Q: How does a binder grip a site made largely of loops, where greasy side chains lie among glycines and polar backbone groups? The target is Pseudomonas type II secretion system protein H: MMFALALVGMLTHISLPAYNTMSSGLQQHAAARDLAQALRTARSEALLRNQVVRLQALEDNWSNGWRMVVEQDGPLLLYEQRFERVSIVGNQPVARQVRFSGLGVPMHEGGAFQAGTLFICQRPDPFSQYRVVLAPTGRVSLREEPGEQPLCAAGGSDQ

The starting minibinder has 64 residues: QHLSPAEALLLAMLAIMEIYEERGYDFAPMFEGEDFEEGEEEEEAARAFRALYRLYMRYFRQNQ

Folding the sequences together gives this model.
């Protein structure tokens, strides 16, 4: 009886960390995929409408989710998504929003091209497992590139 | 239909970036505020693109 309890305890100790690691990775990957698709959809909407469409972080924090807005007289909200379990942090060029021109070009209001990376982490771990890369052409790539720096620690700087 | 100078430059830059990105060149450092390693092995594409970008930004600002 005592050996059986020790064996169960050892098996549980090994199995729980593995399960948590896999679940964290699946949630990060799903969030990264959803973000990449949201960016691609925003670009497609901008092209189809020949209007600026932005994907904007909720409360200036990608970790809260995003909204898709057509920039026009009286901005048009197309769609909004909220997240709770992952942390998402963009580097400086994409910290708060991504704007696509009517030609599908990611572009700041001043006309400069917009390119950057959004890092995805599992809370509270500040190290990234996935990233979404926005090229200046508007190409969106999802990459599994575990970071060695705590890139998500800077998230939530909307205060 | 006539393109403004800024629009013409924008389309040219897009074409250059798409051609070279398919060949593995990465233009992103120019736009991320990174310390881009300029002047090391400067690619002909990067030099040409920077010249176009300066012209684009000049004409864009004039049309504001």
């Amino acid at each position: 009886m005592m050996f059986a309890l020790a064996l169960v305890g050892m098996l549980t100790h090994i199995s729980l960390p593995a399960y948590n690691t896999m679940s964290s990775g699946l949630q990060q990957h799903a969030a990264a995929r959803d973000l990449a698709q949201a960016l691609r959809t925003a670009r497609s909407e901008a092209l189809l409408r020949n209007q600026v469409v932005r994907l904007q972080a909720l409360e200036d924090n990608w970790s809260n989710g995003w909204r898709m807005v057509v920039e026009q007289d009286g901005p048009l909200l197309l769609y909004e998504q909220r997240f709770e379990r992952v942390s998402i942090v963009g580097n400086q060029p994409v910290a708060r929003q991504v704007r696509f021109s009517g030609l599908g070009v990611p572009m700041h209001e001043g006309g400069a091209f917009q390119a950057g990376t959004l890092f995805i982490c599992q809370r509270p771990d500040p190290f990234s497992q996935y990233r979404v890369v926005l090229a200046p052409t508007g190409r969106v790539s999802l990459r599994e590139e575990p970071g060695e720096q705590p890139l998500c620690a800077a998230g939530g700087s909307d205060q | 239909q006539h393109l403004s100078p800024a629009e013409a430059l924008l389309l040219a830059m897009l074409a250059i970036m798409e051609i070279y990105e398919e060949r593995g060149y990465d233009f992103a450092p120019m736009f991320e505020g990174e310390d881009f390693e300029e002047g090391e092995e400067e690619e002909e594409a990067a030099r040409a693109f920077r010249a176009l970008y300066r012209l684009y930004m000049r004409y864009f600002r004039q049309n504001q």

A: In principle, by covering the greasy parts while giving buried polar groups hydrogen-bond partners. All structures and outcomes here are computed, not measured. Residues numbered above 64 are the target's, the rest are the binder's, and the baseline is the best design so far.

Q: Binder Y53 hydrogen-bonds to the backbone of target F113, and F60 rests on G110 and G111. Would Y53→H with F60→R make a stronger or weaker candidate?

A: Weaker, the predictions suggest. No reliable pose emerges, so contacts cannot apportion blame.

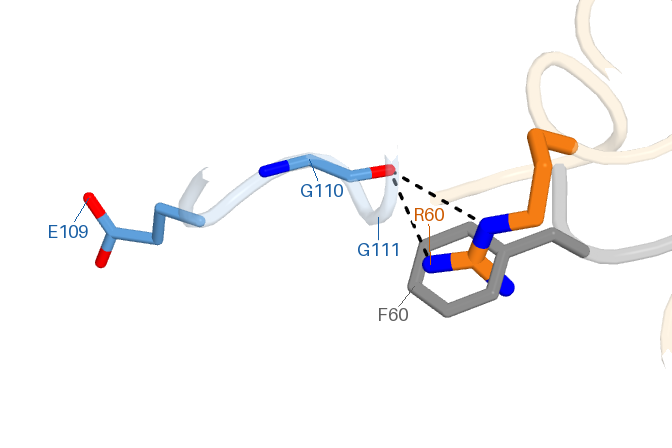
F60→R beside target E109, G110 and G111, with the old side chain gray, the new orange and target residues blue. The close-ups each come from a single predicted structure, whose polar contacts are dashed; the text follows the consensus of the predictions, so the two can differ.

Q: Is F60→R paired with E44→P, at a position without steady target contact, worse than the baseline?

A: Yes, it is predicted to be far worse, with no dependable pose. Proline may disrupt helix 3.

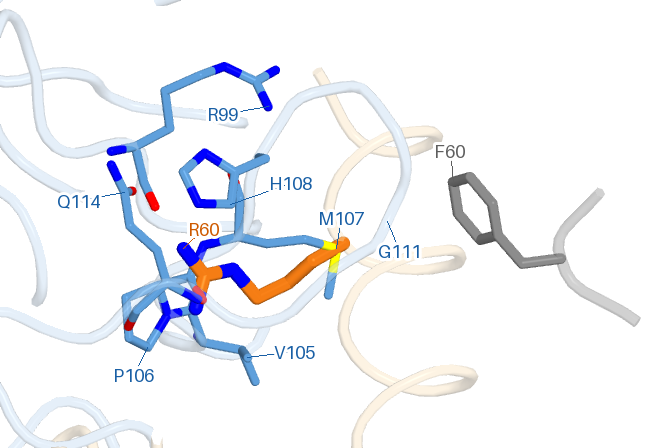
F60→R overlaid on the earlier pose, with target V105, M107 and G111.

Q: M13, like Y53, touches F113. Does M13→N with Y53→I outperform the baseline?

A: No, it is expected to underperform badly. Its placement is uncertain, but asparagine is less greasy and isoleucine lacks tyrosine's hydroxyl.

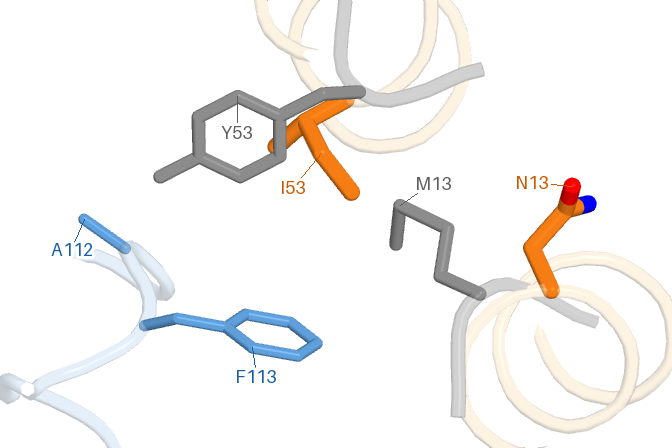
Y53→I and M13→N overlaid on the earlier pose, near target A112 and F113.

Q: L10 meets V105, M107 and F113; A28 grazes A115 and P136; Y56 touches F113 and hydrogen-bonds to G111's backbone. Is binding preserved, improved or reduced after L10→I, A28→Y and Y56→F?

A: Greatly reduced, as modelled. Without a trustworthy pose, the cause stays open.

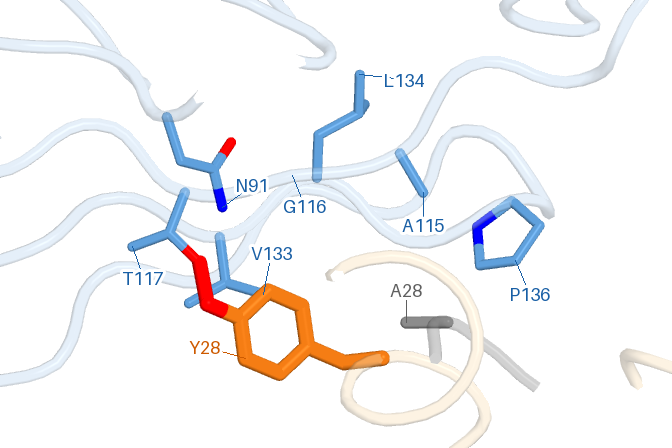
A28→Y near target A115, V133 and P136.

Q: F31 lies against F113 and P136. Do A28→I and F31→W make a better binder?

A: No, a worse one by prediction. The pose is unresolved, though added bulk could crowd helix 2.

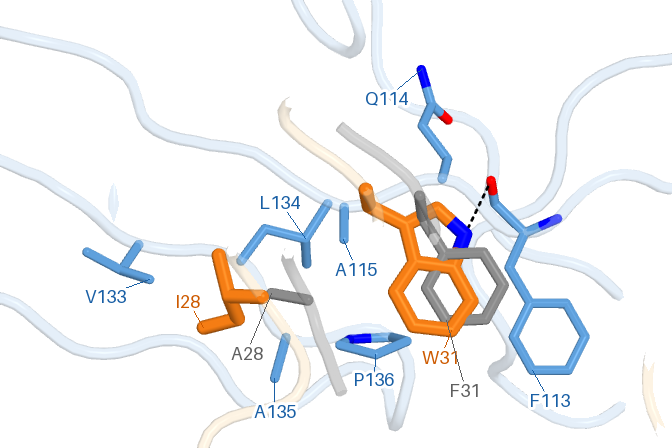
F31→W and A28→I near target F113, A115 and P136.

Q: F27, like A28, only brushes P136. Would F27→Y with A28→M be stronger or weaker?

A: Neither; it is computed to be about equivalent, so the baseline stays. Y27 settles on P136 and M28 on A115 and A135, while E32 leaves P93. New contacts need not bring a gain.

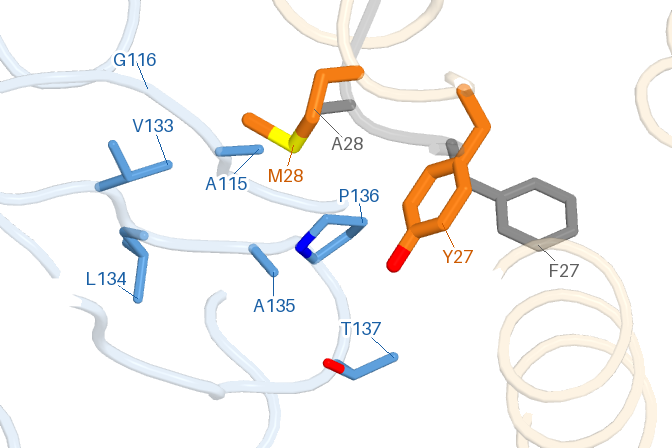
A28→M and F27→Y near target A115, A135 and P136.

Q: E22 skims R139, and E32 sits against P93, A115 and G116. Is the variant with E22→W and E32→V worse?

A: Yes, predicted binding is worse, with no clear pose. Either lost carboxylate could matter.

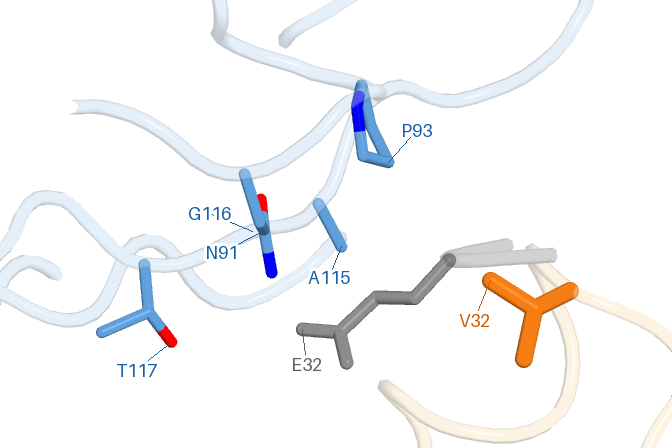
E32→V overlaid on the earlier pose, near target N91, P93 and T117.

Q: Do F31→L, E32→F and Y56→A, replacing three of those contacting residues, outperform the baseline?

A: No, they fall far short in the predictions. No pose is convincing; lost aromatic packing and polar groups may both contribute.

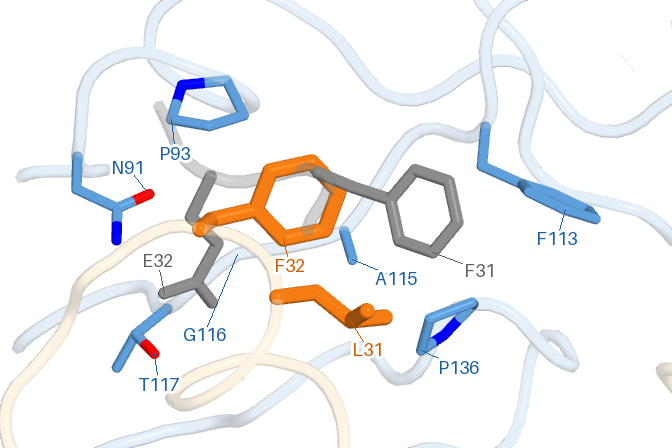
E32→F and F31→L near target N91, F113 and P136.

Q: A28 makes only glancing contact, and E34 and A46 make nothing steady. What happens to binding after A28→T, E34→G and A46→I?

A: It is predicted to improve greatly, and this becomes the baseline. T28 lightly touches A115, G116 and V133 through P136, G34 grazes Q92, and I46 has no steady partner. F27 now rests on P136, and E32 trades P93 for hydrogen bonds to N91 and T117. Helix 2 may sit better, but no single edit can take the credit.

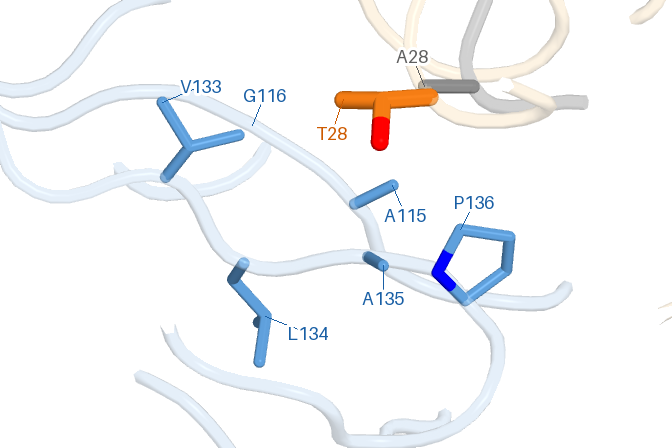
A28→T near target A115, V133 and P136.

Q: Does replacing that lightly touching threonine, T28→W, make a better binder?

A: No, a far worse one is predicted, without a reliable pose. The rigid indole probably cannot fit where flexible methionine could.

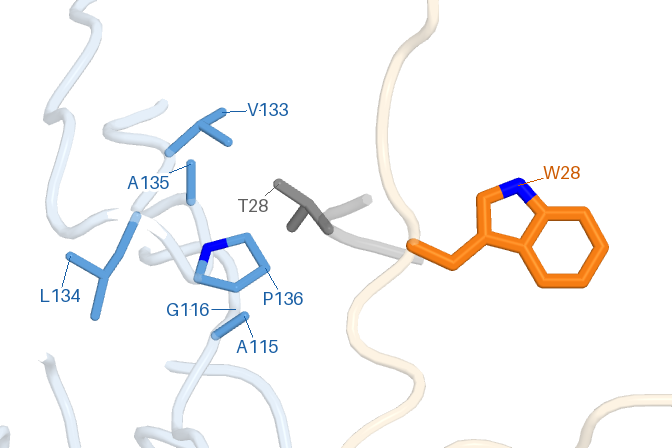
T28→W near target A115, L134 and P136.

Q: L10 still meets V105, M107 and F113, while N63 has no steady partner. Would L10→I with N63→E be stronger or weaker?

A: Stronger, as modelled, and both edits are kept. I10 contacts L103 and F113, E7 gains L103, and L14 gains T137; E63 remains unengaged. Branched isoleucine may adjust how helix 1 sits, though the added charge could also matter.

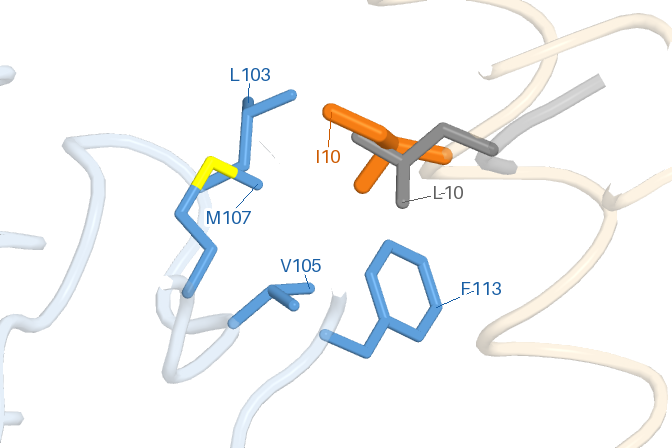
L10→I among target L103, V105, M107 and F113.

Q: E32 hydrogen-bonds to N91 and T117 and touches G116. Is E32→P worse than the baseline?

A: Yes, it is computed to be worse. P32 merely brushes P93 and A115, so the lost hydrogen bonds are a likely cause, perhaps with helix strain.

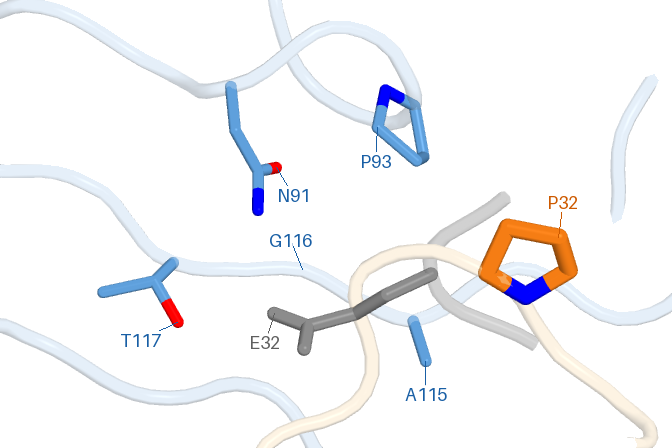
E32→P near target N91, P93, A115 and T117.

Q: Y53 both leans on F113 and bonds to its backbone. Does Y53→H alone outperform the baseline?

A: No, it is predicted to underperform severely. H53 makes no steady contact, and I10 loses F113 too. Histidine is probably too short to replace tyrosine's hydroxyl.

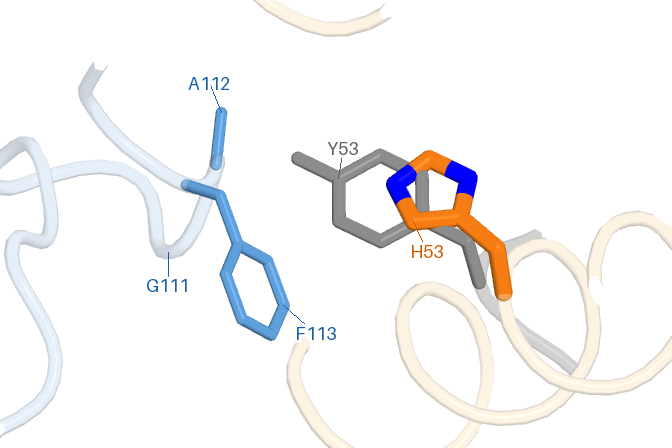
Y53→H near target G111, A112 and F113.

Q: F60 covers G110 and G111. Is binding preserved, improved or reduced by F60→R alone?

A: Reduced, in the predictions. R60 only skims those glycines, and M57 loses G111. A flat ring likely suits this exposed backbone better than a flexible, charged chain.

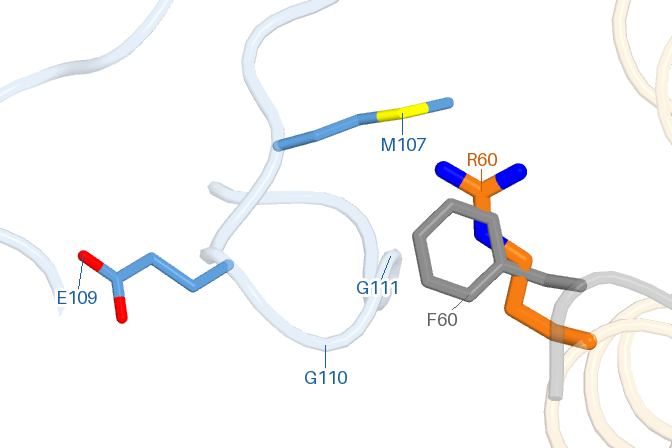
F60→R near target M107, E109, G110 and G111.

Q: M17 spans F113, P136 and T137. Does M17→T make a better binder?

A: No, a much worse one is expected. T17 retains only T137, although F31 gains A115. The short side chain probably leaves a gap in the hydrophobic packing.

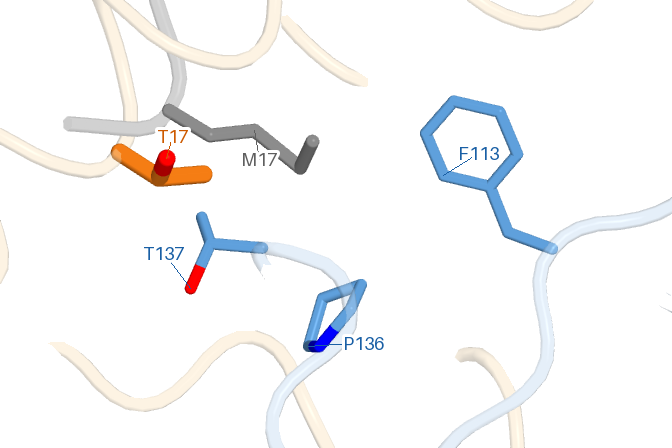
M17→T near target F113, P136 and T137.

Q: F31 also contacts F113 and P136. Would F31→W alone be stronger or weaker?

A: Far weaker, by prediction. W31 keeps both and adds A115, but I10 loses F113, and the hydrogen bonds from E32 to N91 and Y53 to F113 disappear. The larger ring seems to push other residues off their partners.

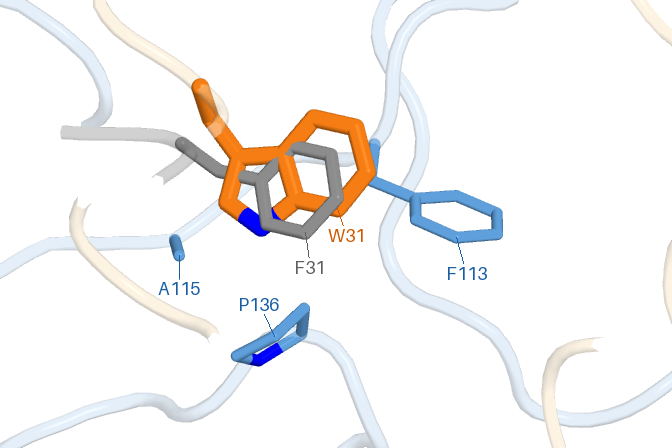
F31→W near target F113, A115 and P136.

Q: G33 has no steady target contact. Is G33→F worse than the baseline?

A: No, it is modelled as better and carried forward. F33 just grazes N91, while E32 gains A115. These contacts explain little; replacing glycine may steady helix 2.

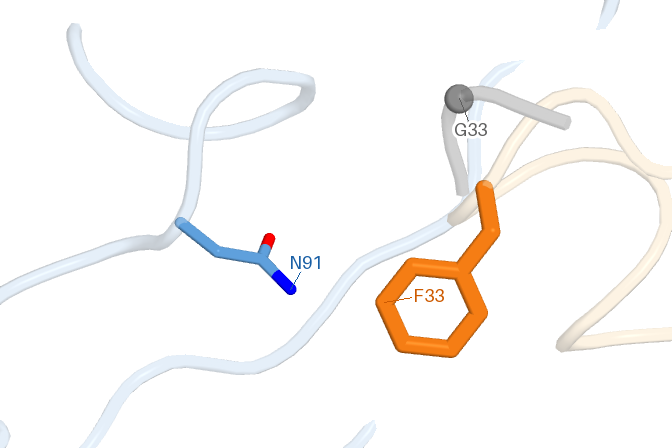
G33→F near target N91.

Q: T28 skims A115 and V133 through P136, F31 meets F113 and P136, and Y56 holds G111 and F113. Do T28→M, F31→W and Y56→L outperform the baseline?

A: No, predicted binding is far poorer, with no credible pose. F31→W was harmful alone and leucine lacks Y56's hydroxyl, but their shares are unknown.

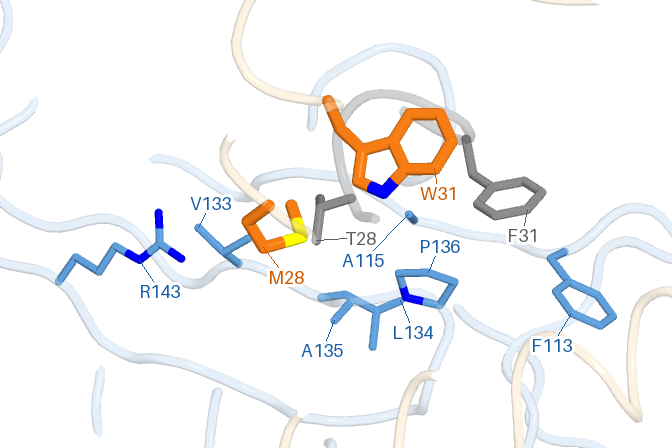
F31→W and T28→M overlaid on the earlier pose, near target F113, A115 and P136.

Q: Which design is best overall?

A: The one carrying L10→I, A28→T, G33→F, E34→G, A46→I and N63→E, predicted to bind far better than the start: QHLSPAEALILAMLAIMEIYEERGYDFTPMFEFGDFEEGEEEEEAIRAFRALYRLYMRYFRQEQ

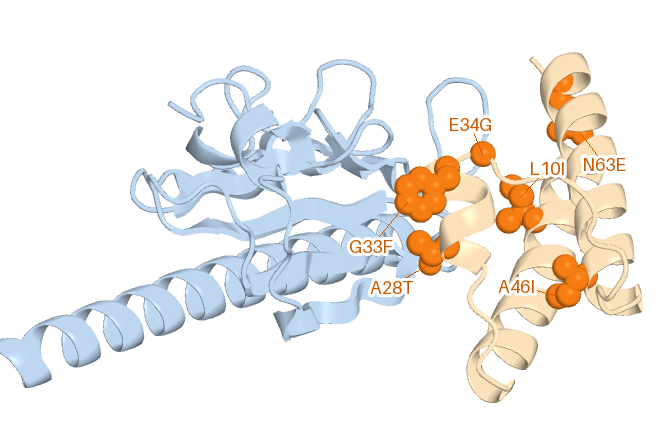
The final complex, with the target pale blue, the binder pale orange and side chains that differ from the start as orange spheres.

Q: What does this target want from a binder?

A: The predictions favor hydrophobic side chains around target F113, supplied by binder I10, M13, M17 and F31, with a long chain at 17 and phenylalanine's size at 31. They favor tyrosines at 53 and 56 reaching the target backbone, though 56 is never edited alone, and a flat ring at 60 over the glycines. Acidic residues complete the interface: E32 bonds to N91 and T117, and the unedited E21 to T137 and R139. They disfavor tryptophan at 28 or 31, proline at 32, arginine at 60, and shorter side chains at 17 or 53.